Designing a minibinder against an archaeal RNA 2',3'-cyclic phosphodiesterase

The target was an RNA 2',3'-cyclic phosphodiesterase, or possibly one domain of it, from unclassified Candidatus Bathyarchaeota.

Target sequence: MADRCFVSVDVDDAPLMAAFSRAQRAIESTGADVKSVEGENIHITLKFLGEIPESETAQVADLVRSISFKAFTLDFHGVGVFPGMSRPSVIWAGVSGEASEMLAVFTELEKGLRGLGFEPERRPFQPHVTLCRVRSGRNRAQLAEVIEMMKDEVFGPLKVEHIRFKKSILTKSGPIYTTLAESRVLE

Its site consisted mainly of strands and loops, with aromatic side chains such as F48 and F82 and basic ones such as R4, K35, R123 and R133. The binder was a 66-residue, three-helix minibinder.

Starting design: MAEPGLSDEEFLMLLMEAFENSEDLDELRRKIEKLLRMVDDIDEEEAKERAEYHLEYGKERLRAKR

Predicted complex (target, then binder):
Amino acid sequence: MADRCFVSVDVDDAPLMAAFSRAQRAIESTGADVKSVEGENIHITLKFLGEIPESETAQVADLVRSISFKAFTLDFHGVGVFPGMSRPSVIWAGVSGEASEMLAVFTELEKGLRGLGFEPERRPFQPHVTLCRVRSGRNRAQLAEVIEMMKDEVFGPLKVEHIRFKKSILTKSGPIYTTLAESRVLE
Amino acid sequence: MAEPGLSDEEFLMLLMEAFENSEDLDELRRKIEKLLRMVDDIDEEEAKERAEYHLEYGKERLRAKR
């Protein structure tokens, strides 16, 4: 059985999770054809690794365990879309500012992954969580109005203490994530 | 045969790559249909219908490359 692997920051703050849920409900209330991400599956993806052999899994796990950083805060703010407002495919919540601490951790991770043979990410680092996928153009105008109203929405803070190496297991009700390793706590 | 499911974040990343790297509409359509089947666990007919929504951005992008 092939598993797909990634490195993430989990969202485990109850007020923040509730704020994301409220945004998802507002989007759903438009009647647009959307699929909301299950609350337990909302996360920031730092790097998607795809299917990797067991030997590489062990190396990535060791790399992630070797990373340490002082806990820091990300402030979730704003709603965006991909590829654009005329025909959004994905709706996401963003992070305020430059997120310098998250960028530093991402950069250390990328350097280690490059040493293991993984290609670097070509796109600029933009931490976010996916809230919904858009499946058709149903009620597109109503959807666009709600997204515009939320473009500067304040969702709240997340304390980041770990990055985690995960695998994704396919099930009929969606993916299930299992943690394979996590970074060290720096005192 | 369908591949294992995709996470929603993986769908976003692969859709971005499909828009950036496809040379023509037939290639892009095939990629989007495959991604939709993997993320929503839907059959080929439904994937073709849903792909048209996402393809509209791709049509504009491919015209702009010329």

All structures were predicted, and every effect on binding came from a calculation rather than an experiment.

The first design, P4K+D8S+L12F, outperformed the start in silico. In helix 1, F12 kept the leucine's contacts with target F82, V90 and H128 and also reached W92, so the larger ring plausibly filled this aromatic patch better. S8 replaced the aspartate's salt bridge to target R133 with a hydrogen bond and lost contact with target V37. Loop position 4 only grazed target L170 either way. The credit could not be divided, and all three mutations were carried forward.

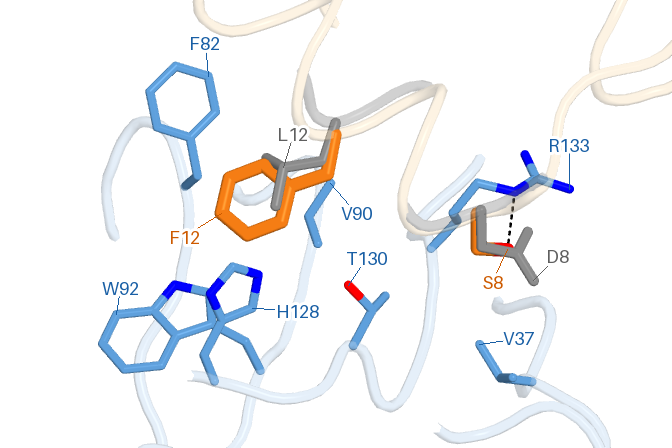
L12F and D8S, with old side chains gray, new ones orange and target residues, including F82, W92 and R133, blue. These views use one predicted model apiece and draw its polar contacts as dashes; the discussion ignores those that don't recur across predictions.

M13I was level in silico with the best design so far. In helix 1, the methionine had rested against target F48, and the branched isoleucine touched both F48 and T45. Binder E9 exchanged a hydrogen bond to target H128 for one to T45. The changes may have offset each other, and the mutation was set aside.

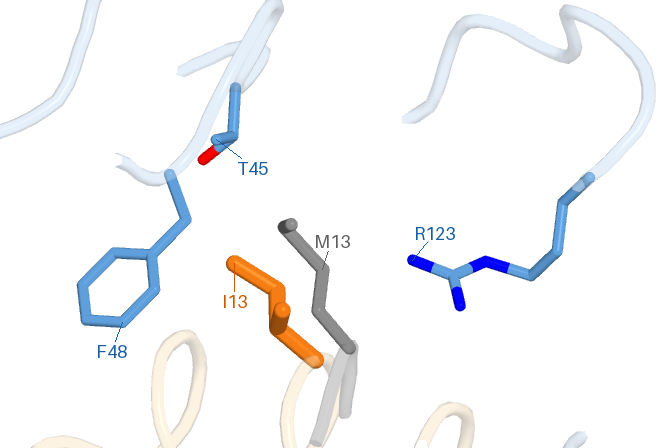
M13I with target T45 and F48.

G5M+Y57F also made no appreciable difference in silico and was dropped. The loop glycine's backbone hydrogen bond to target R4 gave way to glancing methionine contacts with R4 and L170. In helix 3, F57 stayed against target P83 and added G84, suggesting that the tyrosine hydroxyl was dispensable.

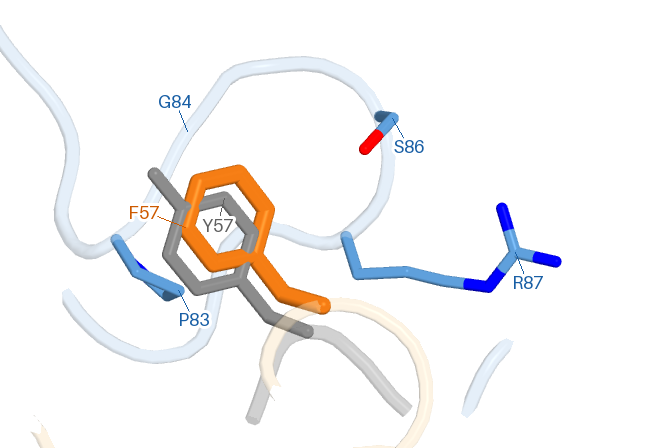
Y57F with target P83 and G84.

S8R underperformed by a wide margin in silico and was rejected. The serine had hydrogen-bonded to target R133. Arginine formed a salt bridge with target E38 and touched V37, but brought its positive charge close to target K35 and R133. Repulsion probably outweighed the new pairing, since neither aspartate nor serine had posed that problem.

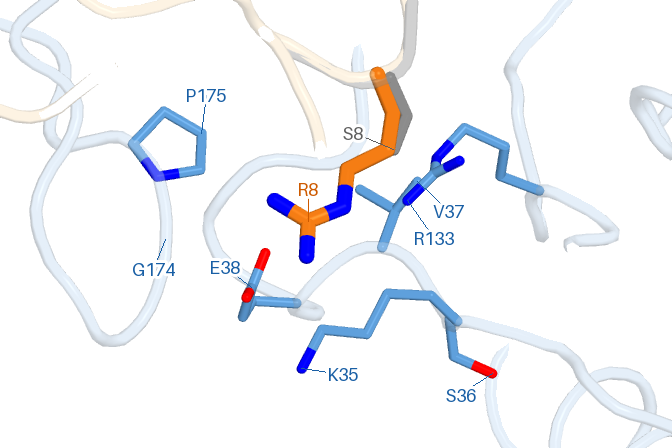
S8R with target K35, E38 and R133.

With L14F+F19Y, the binder outperformed the best design so far in silico. Both positions lay in helix 1. L14 had made no stable contact, whereas F14 just reached target F48. Y19 lay against target F82 and P83, as the phenylalanine had. These small differences did not clearly explain the gain, and both mutations were retained.

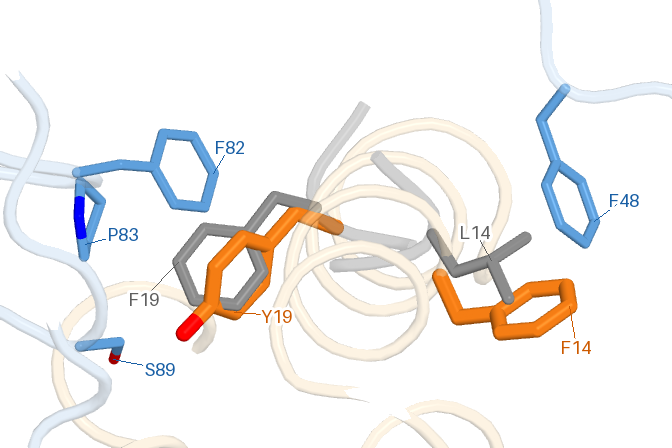
L14F and F19Y with target F48, F82 and P83.

F11E+F14M+R50N strongly underperformed in silico and was discarded. F11, in helix 1, had packed against target V90 and R133. Glutamate formed salt bridges with target K35 and R133 but gave up V90, and binder F12 lost target W92 and H128. M14 no longer reached target F48. In helix 3, N50 touched target S136 and removed a positive charge from beside target R135. Better charge matching apparently could not make up for disturbed aromatic packing, although no single mutation could be blamed.

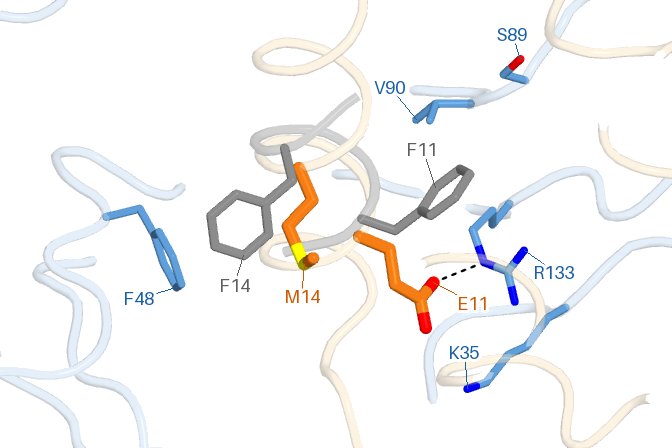
F11E and F14M with target K35, F48, V90 and R133.

M16A neither outperformed nor underperformed in silico, and it was not kept. Like the methionine, this helix 1 alanine touched target F82 and R123, although binder E20 lost its salt bridge to R123. Neither the long side chain nor that bridge seemed essential.

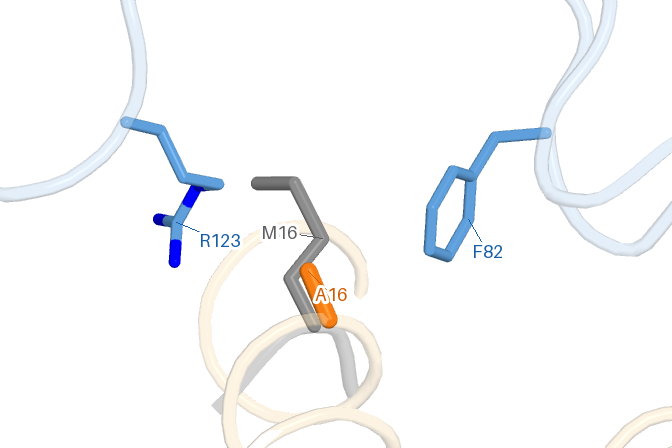
M16A with target F82 and R123.

In silico, S7F+E10D+Y57S underperformed badly and was abandoned. Loop residue 7 had touched target P175 as serine but lay against target R4 as phenylalanine, and binder G5 lost its backbone hydrogen bond to R4. In helix 1, the shorter D10 kept the salt bridge to R4 and the contact with target F48, but no longer packed against R4. S57 still touched target P83, without a ring to cover it. Disruption around R4 and the smaller residue 57 were both possible causes.

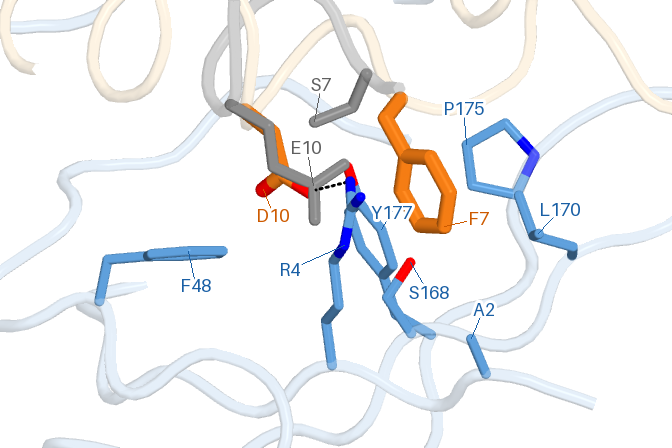
S7F and E10D with target R4, F48 and P175.

E9R+F11R+E56R also underperformed severely in silico and was rejected. No reliable pose emerged, so the new contacts were unknown. In helix 1, E9 had touched target T45 and hydrogen-bonded to T130, while F11 had packed against target V90 and R133. In helix 3, E56 had lain against target R87. Replacing two acids and an aromatic ring with arginines probably suited this basic surface poorly.

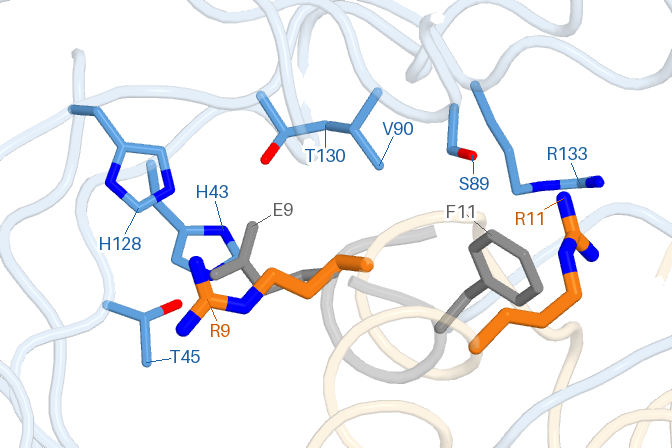
E9R and F11R, laid onto the earlier design's pose, with target T45, V90, T130 and R133.

The design carrying E10Y+V39D underperformed heavily in silico and was not pursued. Y10 still touched target R4 but lacked the glutamate's salt bridge and its contact with target F48. In helix 2, V39 had packed against target R133, whereas D39 formed salt bridges with K35 and R133. The loop before helix 1 gained backbone hydrogen bonds to target R133, while binder G5 lost its bond to target R4 and binder E9 its bond to target T130. The new bridges may have come at the cost of how helix 1 was seated.

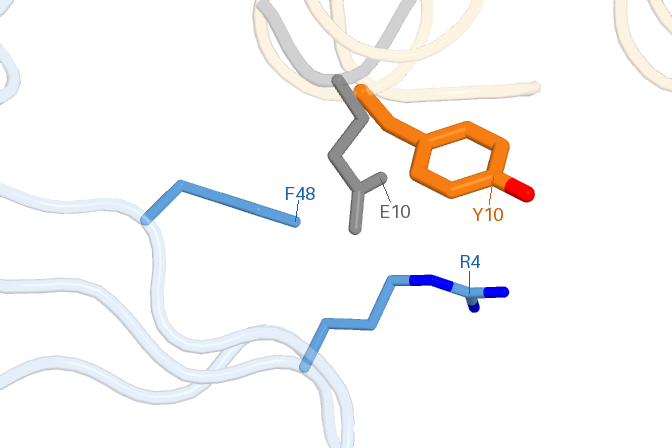
E10Y with target R4 and F48.

H54Y matched the best design so far in silico and was not adopted. In helix 3, the histidine had hydrogen-bonded to target S89. Tyrosine still touched S89 but bonded to the backbone of target V134 instead, apparently an even trade. Elsewhere, binder F14 settled against target F48 and binder Y19 left target P83.

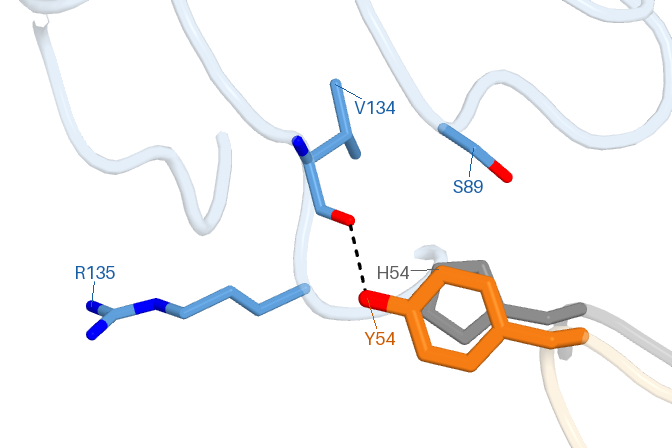
H54Y with target S89 and V134.

M13I, now made alongside F14 and Y19, outperformed the best design so far in silico and was kept. Isoleucine touched target F48, as methionine had. Binder F14 now packed against F48 too, binder E9 hydrogen-bonded to target T45, and binder R50 was no longer close to target R135. Because the same mutation had earlier been neutral, its value seemed to depend on its neighbors. I13 and F14 may have fitted F48 well together, though the contacts did not establish this.

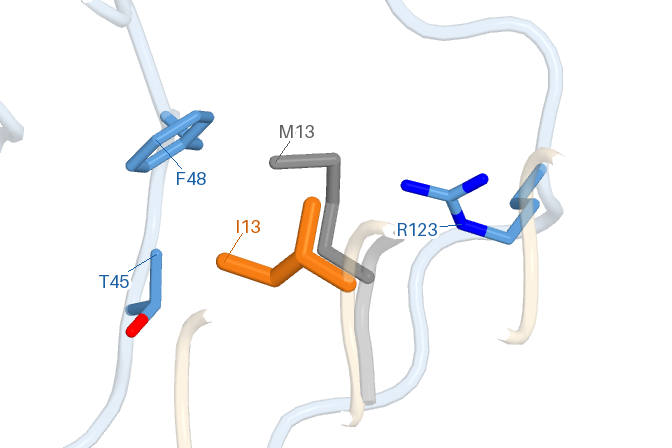
M13I with target T45 and F48.

S7D+M38I underperformed in silico and was dropped. The loop aspartate kept the serine's contact with target P175 and added a hydrogen bond to target Y177. In helix 2, M38 had brushed target R4, while I38 made no lasting contact. Binder Y53 also reached target R140. These contacts did not account for the decline.

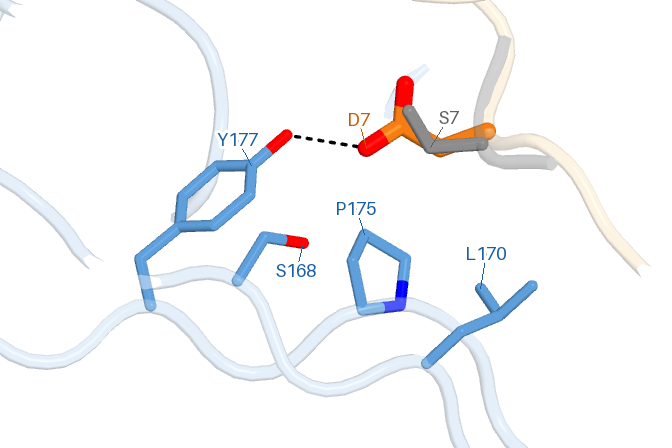
S7D with target P175 and Y177.

E20M left performance in silico essentially unchanged and was not carried forward. In helix 1, methionine gave up the salt bridge to target R123 but packed against R122 and R123, and binder N21 hydrogen-bonded to target R122. As with M16A, the bridge appeared expendable.

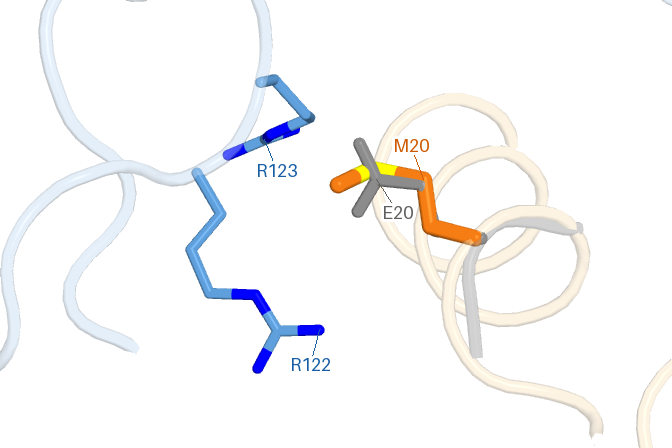
E20M with target R122 and R123.

D40R markedly underperformed in silico and was rejected. The helix 2 aspartate had formed a salt bridge with target R133 and rested against R135, whereas arginine held no stable contact. This single mutation showed that the position mattered, probably because it removed an attraction and turned a positive charge toward two target arginines.

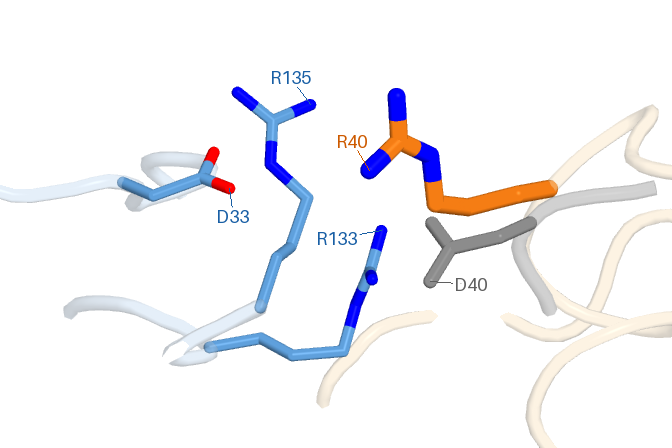
D40R with target R133 and R135.

The best design overall carried P4K+D8S+L12F+M13I+L14F+F19Y. It far outperformed the start in silico, and its interface was predicted with confidence.

Final design: MAEKGLSSEEFFIFLMEAYENSEDLDELRRKIEKLLRMVDDIDEEEAKERAEYHLEYGKERLRAKR

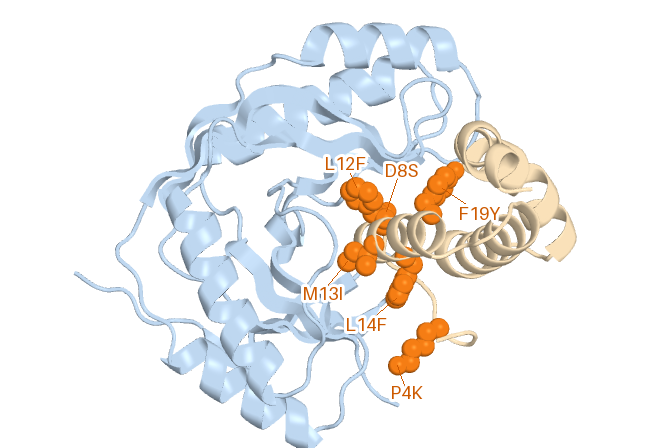
The final complex, with the target pale blue, the binder pale orange and side chains that differ from the start as orange spheres.

For this target, the predictions favored a hydrophobic face on helix 1, supported by polar and acidic side chains. Binder F11 and F12 covered target V90, with F12 extending to F82, W92 and H128. Binder I13 and F14 met target F48, while binder L15 and Y19 lay against target F82. In helix 3, binder Y53 spanned target R87, P88 and V134, although that position was never varied.

The favored polar residues were serine at 8 and aspartate at 40 for target R133, glutamate at 9 for target T45 and T130, and glutamate at 10 for target R4. Of these, only positions 8 and 40 were tested alone. Binder positions 16, 20 and 54 tolerated the replacements tried. The predictions argued most clearly against arginine near target K35, R133 and R135. They also disfavored designs that gained salt bridges while giving up hydrophobic packing, such as that of binder F11, or the pairing of binder E10 with target R4.